# Designing a minibinder against quinolinate synthase

This site on bacterial quinolinate synthase mixes greasy helix side chains with polar and charged groups on the surrounding helices, strands and loops. A binder has to cover the former without stranding the latter away from water or a partner. Here an 88-residue minibinder is mutated, and each mutant is compared with the template, meaning the best design so far. All structures and outcomes are computed predictions of the interface, not measurements.

Target sequence: MTAKDLYHRLRNIRVGGSVCQYSLKKCEELIPVVNEILRLKAEKNAVILVHSYVTPEIVYGVADFVGDSYKLSKDAINTSAKVIVFVAVRFMGETAKILNPDKEVLVPAREQGCTLADCVTAADVRRMREKYPDHTFVCYVNTTAEVKAECDVCVTSANVYKIVEAIPNDKIYFLPDKFMGINLVNEMSRRGIDKTIHFWSGSCYVHEEYTREQIFKIRSEYPEAKIISHPECNADVVANSDFVGGTEQMLDYMRKSPARQFLMLTECGLSSRLQSEFPDKELVGSCTLCKYMKSNALEDIRRVLTSPRPAERVEIAEGVRVRAQKSLEAMFRYAQGEVPAVVRACE

Starting binder: MSRRERLREKLRKLVKGRGFLSDFKGITKEELEELAYEFVRNSKSIEEAYIIHGKVYMIIMYVLKEDDQDEVIKFMKELNRIIREKFR

This is the structural model for those sequences.
């Protein structure tokens, strides 16, 4: 690839409120590492899978497949390559390893954690299965392989409502996120679907996500960002917010503010609406998944293709992998309209 | 204006997408249940009834902060039964 080829791919792309601009000179600076990665990819018989939120130079410079977690999981199955470099977050790399046991899976992200994946453990799921033995356990893809191994069906945000509706059992246990569980209940209600839905509510994610210390960390990373919170947030959050108000008041504040970056401490549904109404403004810190996606760099991809760190290799015990595979395969069947003959993780 | 009339107006606004969950601070479980039945019985369509159902659930989960999911499910199922019977 030449610097002009890379420039042609990148010249009209804006990232994060016009922060990224790719000149020909910038592409000339990037092209040596891009071409090294392309050479190493061929030498190692590797494929590079990249989430859509990753930086444009990775997406357009070195990616073989680009998409969300569901699409990339399917691409991982269909590749003949021996090595998968998964440029996203760790749990997505684990999904690729679950589906490709004979392939090496490498995750170059500097920020490999996921706060949702840390909310629930496999032991927690086993305890809930003892309490709710007649429930079908549904886990979001933002969970570890060990959690997936204890569940019956995986879901994504794109397919959760379709899959839960299609599950024959009317008793559902959902994990790992309380707010996604609440949204699932509300959507099933809106559709008139009568299912009993329990969800994980230990270590309440909301109270611990929005601490005073995290606000100060965000202010350090994004000194120009305005912090907007709902009146129901705890006193520390409210005291440290630039604006406090309800939905229409938040919209009006954002419309009038000259700021381009906002931290939204509110319900997930409102965040989606605000992003659609203000495409020229960036919501920071409200979605940790996007932060981890953006931590990926070209140099990290080059490094994992030559000398990966132990943490960058995805290793999964075979017993865990086989059980987790069943829950992922159930997802693919339900998403294609098939009803699984058996939806059980274990007996 | 009575307390119940104030709560009724707050729920009406919330159902229309113009209210705040914080407006229900201090609401009792009994008060919310009575309002829920009233709003469902007076709803004009099954779509409106399920909007009411969802908003009531949000008040339970964010304002009352009920920890007993089985008790919440029991109430929400009863409300759903009333909706289904009304619009059968």
């Amino acid at each position: 690839m030449t610097a002009k080829d890379l420039y042609h791919r990148l010249r009209n792309i804006r990232v994060g409120g016009s922060v990224c601009q790719y000149s020909l000179k910038k592409c000339e600076e990037l092209i040596p590492v891009v071409n090294e990665i392309l050479r190493l990819k061929a030498e190692k018989n590797a494929v590079i899978l990249v989430h859509s939120y990753v930086t444009p130079e990775i997406v357009y410079g070195v990616a073989d497949f680009v998409g969300d977690s569901y699409k990339l999981s399917k691409d991982a199955i269909n590749t003949s390559a021996k090595v998968i470099v998964f440029v996203a977050v760790r749990f997505m790399g684990e999904t690729a390893k679950i589906l490709n046991p004979d392939k090496e899976v490498l995750v170059p992200a500097r920020e490999q954690g996921c706060t949702l994946a840390d909310c629930v453990t496999a032991a927690d799921v086993r305890r809930m299965r003892e309490k709710y033995p007649d429930h079908t356990f549904v886990c979001y893809v933002n969970t570890t392989a060990e959690v997936k191994a204890e569940c019956d069906v995986c879901v994504t945000s794109a397919n959760v409502y379709k899959i839960v509706e299609a599950i024959p059992n009317d008793k559902i246990y959902f994990l790992p996120d309380k707010f996604m569980g609440i949204n699932l209940v509300n959507e099933m209600s809106r559709r008139g679907i009568d299912k009993t839905i329990h969800f994980w509510s230990g270590s309440c994610y909301v109270h611990e996500e929005y601490t005073r210390e995290q606000i100060f960390k965000i202010r350090s990373e994004y000194p120009e960002a305005k912090i907007i919170s709902h009146p129901e947030c705890n006193a520390d959050v409210v005291a440290n917010s630039d604006f406090v108000g309800g939905t229409e008041q938040m919209l009006d504040y954002m419309r009038k503010s000259p700021a381009r970056q906002f931290l939204m401490l509110t319900e997930c549904g409102l965040s989606s609406r605000l992003q659609s109404e203000f495409p020229d403004k960036e919501l920071v810190g409200s979605c940790t998944l996007c932060k981890y996606m953006k931590s990926n760099a070209l140099e990290d991809i080059r490094r994992v293709l030559t000398s990966p760190r132990p943490a960058e290799r995805v290793e999964i015990a075979e017993g865990v992998r086989v059980r987790a595979q069943k829950s992922l395969e159930a997802m693919f069947r339900y998403a294609q309209g098939e009803v699984p003959a058996v939806v059980r993780a274990c007996e | 204006m009575s307390r119940r009339e104030r709560l009724r107006e707050k729920l009406r606004k919330l159902v229309k997408g113009r209210g705040f969950l914080s407006d229900f601070k201090g609401i009792t479980k009994e008060e919310l249940e009575e309002l829920a039945y009233e709003f469902v019985r007076n709803s004009k369509s099954i779509e409106e009834a399920y909007i009411i159902h969802g908003k009531v659930y949000m008040i339970i989960m964010y304002v009352l902060k009920e920890d007993d999911q089985d008790e919440v499910i029991k109430f929400m199922k009863e409300l759903n039964r009333i909706i289904r019977e009304k619009f059968r």

Below, residues numbered up to 88 are the binder's, and higher numbers are the target's.

## Helices 3 and 4 and the neighboring loop

Consider N80L/R84H, which tends to leave predicted binding alone. On binder helix 4, Asn80 hydrogen-bonds to the target's Asp194, and Arg84 to the backbone of Gly192. Leu80 merely rests against Asp194 and His84 only grazes Gly192, but the binder's loop picks up contacts with Ala235 and Asn240. Those gains may offset the lost bonds. The starting design remains the template.

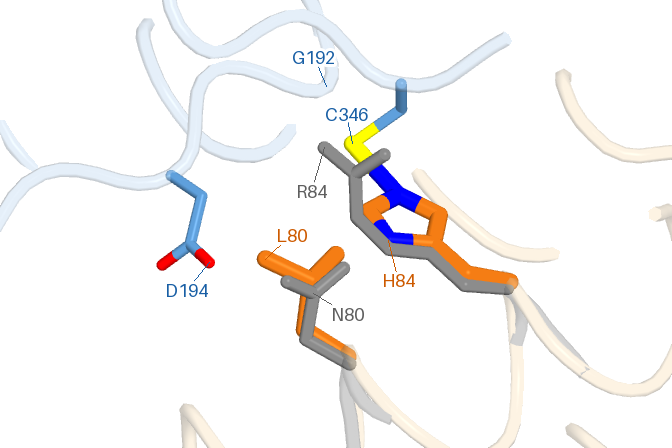
N80L/R84H near target Gly192 and Asp194, with old side chains in gray, new ones in orange and target residues in blue. The close-ups each come from a single predicted structure, whose polar contacts are dashed; only those that persist from model to model count as bonds in the text.

The Y57H/K77E mutant's predicted grip on the target is far looser than before, with no reliable pose. In the template, Tyr57 on helix 3 covers the target's Ile182 and Val185, while Lys77 on helix 4 forms a salt bridge with Asp194 and a hydrogen bond with Thr196. Histidine offers less nonpolar surface, and glutamate would face a like charge, so either could be responsible.

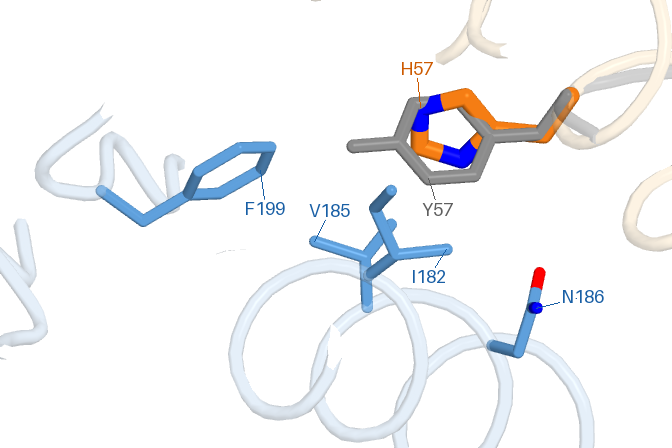
Y57H overlaid on the template's pose, beside target Ile182, Val185 and Phe199.

The model's output for H53Y/D70F is severely impaired binding, and the binder cannot be placed with confidence. His53 on helix 3 had a hydrogen bond to the target's Ser189, and Asp70 on helix 4 one to His198. Tyrosine may be too long to reproduce the first, and phenylalanine's side chain cannot make the second.

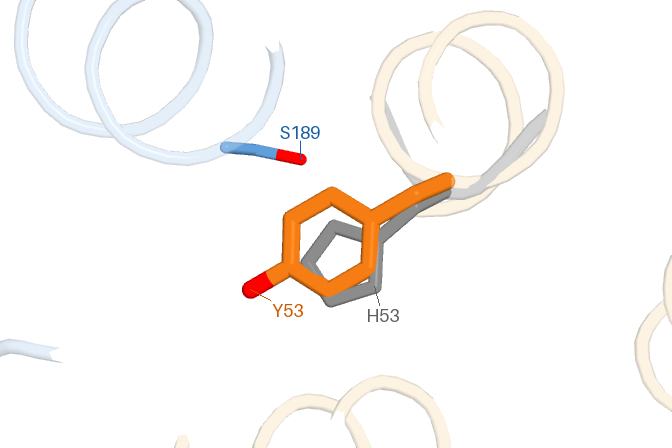
H53Y overlaid on the template's pose, beside target Ser189.

Introduce F20H/Y50E and what you get is a steep decline in predicted binding, without a dependable pose. Phe20, in the binder's loop, has no stable target contact at this stage, whereas Tyr50 on helix 3 lies against Ser189 and Gly192. Trading that broad ring for a carboxylate is the more visible loss, though the loop mutation may matter too.

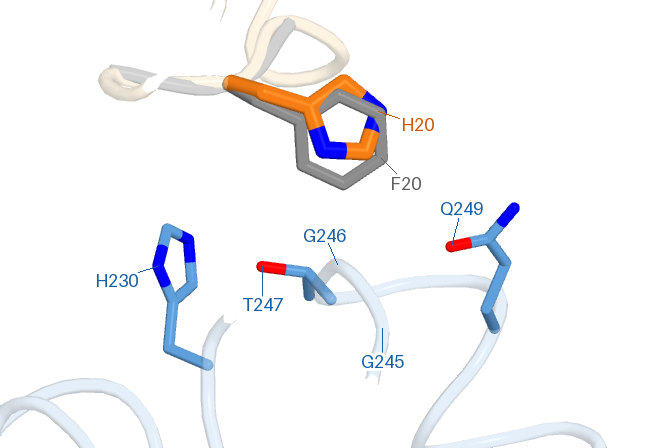
F20H overlaid on the template's pose, near target His230, Thr247 and Gln249.

Mutant S22A/Y62H/K77R is predicted to be strongly affinity-lowering, and its placement is unresolved. Ser22 in the loop had no persistent partner, but Tyr62 on helix 3 covered the target's Phe179 and Ile182, a job for which histidine is smaller and more polar. Arg77 keeps the charge that pairs with Asp194, though in a different shape. The three effects cannot be separated.

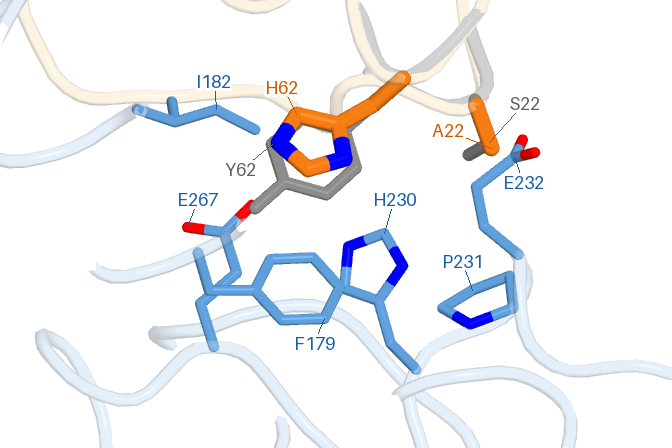
Y62H and S22A overlaid on the template's pose, with target Phe179, Ile182, His230 and Glu232.

Consider F20S/D70N, which tends to worsen modelled binding sharply and leaves the pose uncertain. Asparagine can still hydrogen-bond, but lacks the charge that may strengthen Asp70's bond to the target's His198. Phe20 has no steady contact to lose, so the contacts cannot explain any part Ser20 plays.

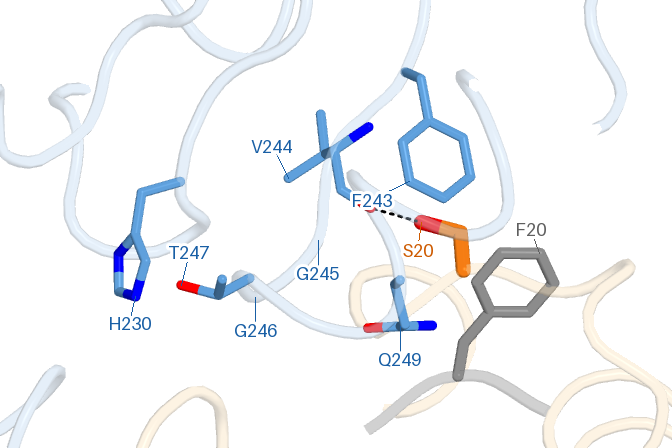
F20S near target His230, Phe243 and Val244.

The Y57T/N80S mutant's grip is computed to be looser than before. Thr57 still touches the target's Ile182 and hydrogen-bonds to Asn186, but no longer covers Val185. Ser80 bonds to the Ser189 backbone in place of Asp194. The binder shifts, gaining a loop bond to Asn240, losing the His53 bond to Ser189 and bringing its Arg18 near the like-charged Arg219. New hydrogen bonds apparently do not make up for the lost packing and altered seating.

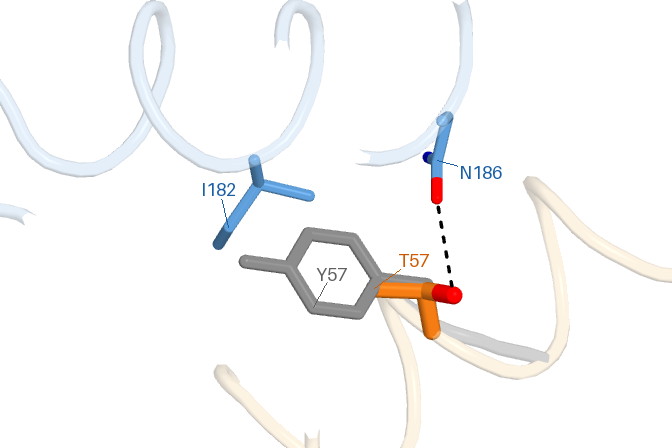
Y57T beside target Ile182 and Asn186.

For Y50V/Q69D, the model returns heavily impaired binding and no trustworthy pose. Valine has much less reach than Tyr50 toward the target's Ser189 and Gly192. Gln69 on helix 4 lay against His198 and Phe199 and hydrogen-bonded to the Phe199 backbone, which the shorter, charged aspartate probably cannot match.

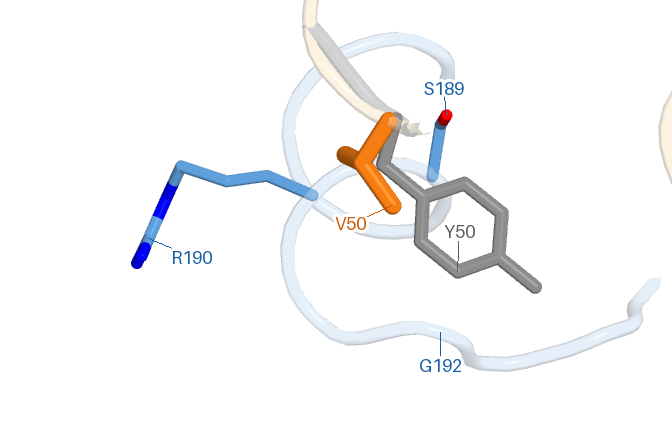
Y50V overlaid on the template's pose, beside target Ser189, Arg190 and Gly192.

## Opposite the target's Asn186 and Asn240

Introduce Y50M/G54F and predicted binding falls a long way, with no well-defined pose. Methionine is hydrophobic but lacks Tyr50's flat ring and hydroxyl. Gly54 on helix 3 only brushes the target's Asn186 and Ser189, and a rigid phenyl ring might overfill that gap. The loss of Tyr50 could equally be the cause.

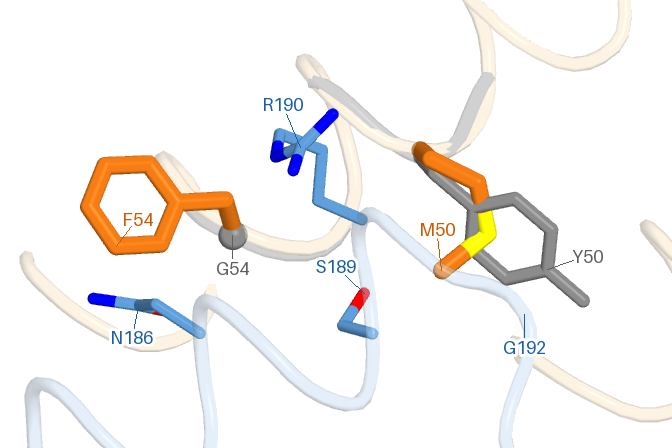
Y50M/G54F overlaid on the template's pose, beside target Asn186, Ser189 and Arg190.

Mutant G17K/I46K is predicted to be affinity-enhancing, and becomes the template. Neither original residue has a stable target contact. Lys17 in the loop now lightly touches Arg219, Ala239, Asn240 and Ser241, while Lys46 on helix 3 stays out of the interface. Such faint contacts hardly explain the gain, although replacing a flexible glycine might help settle the loop.

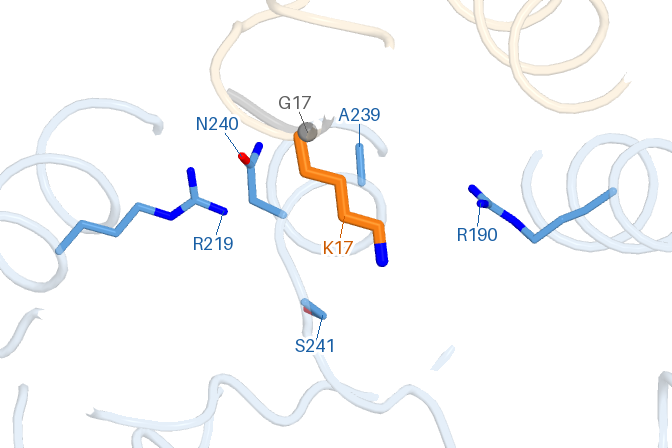
G17K near target Arg219, Ala239, Asn240 and Ser241.

## Helix 3 from Arg190 to the target's hydrophobic patch

Consider Y62W/R84E, which tends to weaken predicted binding drastically, leaving no credible pose. Tyr62 now sits against the target's Phe179, Ile182 and Ala235, and tryptophan may be too bulky there. Since the smaller histidine also appeared in a poor mutant, shape could matter. Arg84 only skims Gly192 and Asp194, but glutamate would put a negative charge near that aspartate.

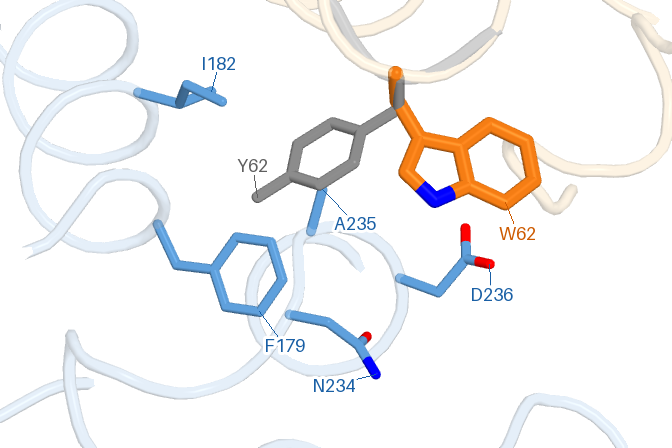
Y62W overlaid on the template's pose, beside target Phe179, Ile182 and Ala235.

The E47D/M61F mutant's predicted grip is tighter than before, and both mutations are carried forward. On helix 3, Glu47 had no steady partner, whereas Asp47 forms a salt bridge with the target's Arg190. Phe61 covers Ile182 and Phe199 as methionine did, perhaps more snugly with its rigid ring. Elsewhere, binder Arg18 pairs with Asp242, Tyr50 rearranges its contacts and His53 loses its bond to Ser189. Either mutation could drive the gain.

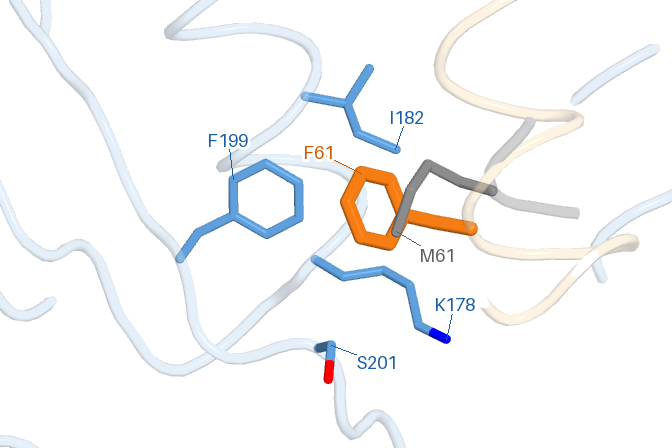
M61F beside target Lys178, Ile182 and Phe199.

The model's output for R4L/G54L/D67E is improved binding, so this becomes the template. Position 4 on helix 1 and position 67 in a loop have no stable target contact before or after. Leu54 packs against the target's Ile182 and Asn186, which glycine scarcely reached, and binder His53 now leans on Asn186 too. Filling that gap with a helix-friendly side chain is the likeliest explanation, though it is not tested alone.

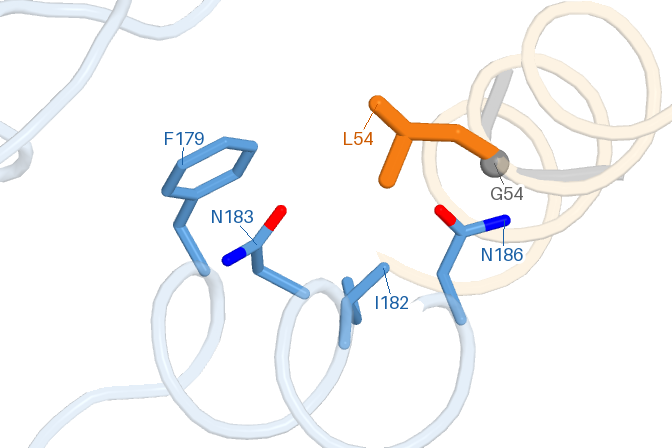
G54L beside target Phe179, Ile182 and Asn186.

Introduce S22T/Y50E/D70Q and what you get is a large drop in computed binding. Ser22 bonded to the target's Arg212 and Asp236, but Thr22 holds only Asp236. Glu50 forms a salt bridge with Arg190 while giving up Tyr50's contacts with Asn186 and Ser189, and Gln70 lets go of His198. Binder Asp47 also loses Arg190, and Lys17 and Arg18 lose their bonds to Asp242. The new salt bridge seems merely to displace an existing one.

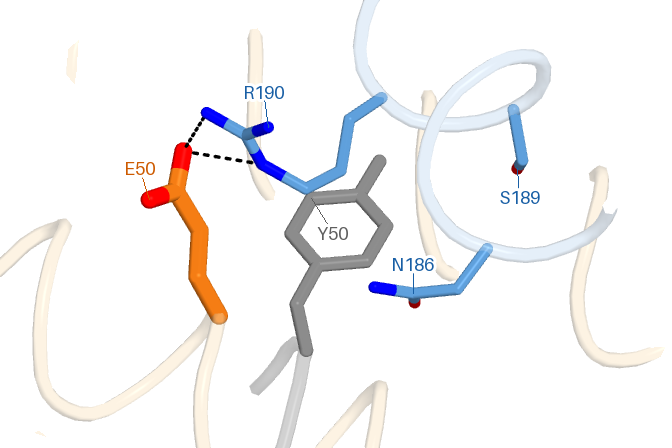
Y50E beside target Asn186, Ser189 and Arg190.

Mutant Y50Q/F61D is predicted to be strongly affinity-lowering. Gln50 keeps none of Tyr50's steady contacts. Asp61 pairs with the target's Lys178 but abandons Ile182 and Phe199, and the binder's Lys17 and Tyr62 lose bonds to the target backbone. An exposed charge pair is probably poor compensation for the lost aromatic packing.

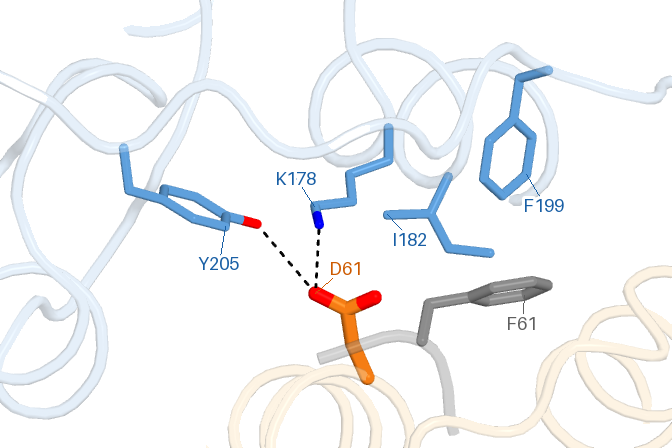
F61D beside target Lys178, Ile182 and Phe199.

## The whole interface

The best design carries R4L/G17K/I46K/E47D/G54L/M61F/D67E. Its predicted binding is far better than the starting binder's, and its interface is modelled with confidence.

Its sequence: MSRLERLREKLRKLVKKRGFLSDFKGITKEELEELAYEFVRNSKSKDEAYIIHLKVYMIIFYVLKEEDQDEVIKFMKELNRIIREKFR

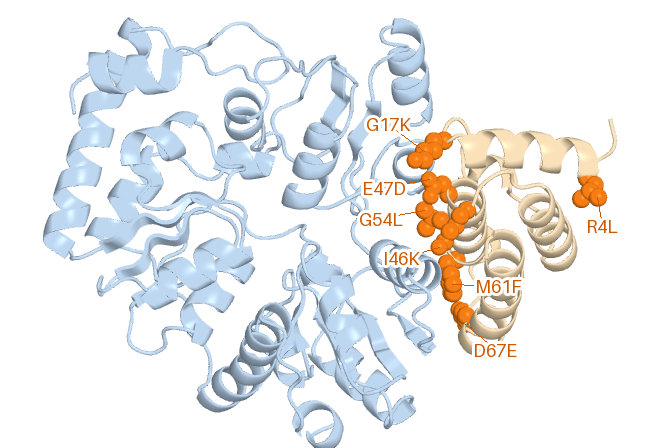
The final complex, with the target in pale blue, the binder in pale orange and the mutated side chains as orange spheres.

Because mutations came in groups, the preferences for single positions are inferences. The predictions favor nonpolar coverage of the target's Phe179, Ile182, Val185 and Phe199 by binder Leu54, Tyr57, Met58, Phe61 and Tyr62. They also favor Tyr50 against Ser189 and Arg190, since every mutant replacing it fares much worse.

Around that core, they favor matched polar partners: binder Asp47 for Arg190, Gln69 for the Phe199 backbone, Asp70 for His198 and Lys77 for Asp194. In the final model the binder's loop adds another anchor, with Lys17 and Arg18 at Asp242, Phe20 against Ile215, Leu21 on Ala235 and Ala239, and Ser22 and Asp23 at Arg212. Positions 80 and 84 look more tolerant.

The predictions argue against shrinking the helix 3 aromatics, swapping Tyr62 for tryptophan, placing acids near the target's Asp194, or buying a salt bridge at the cost of hydrophobic packing.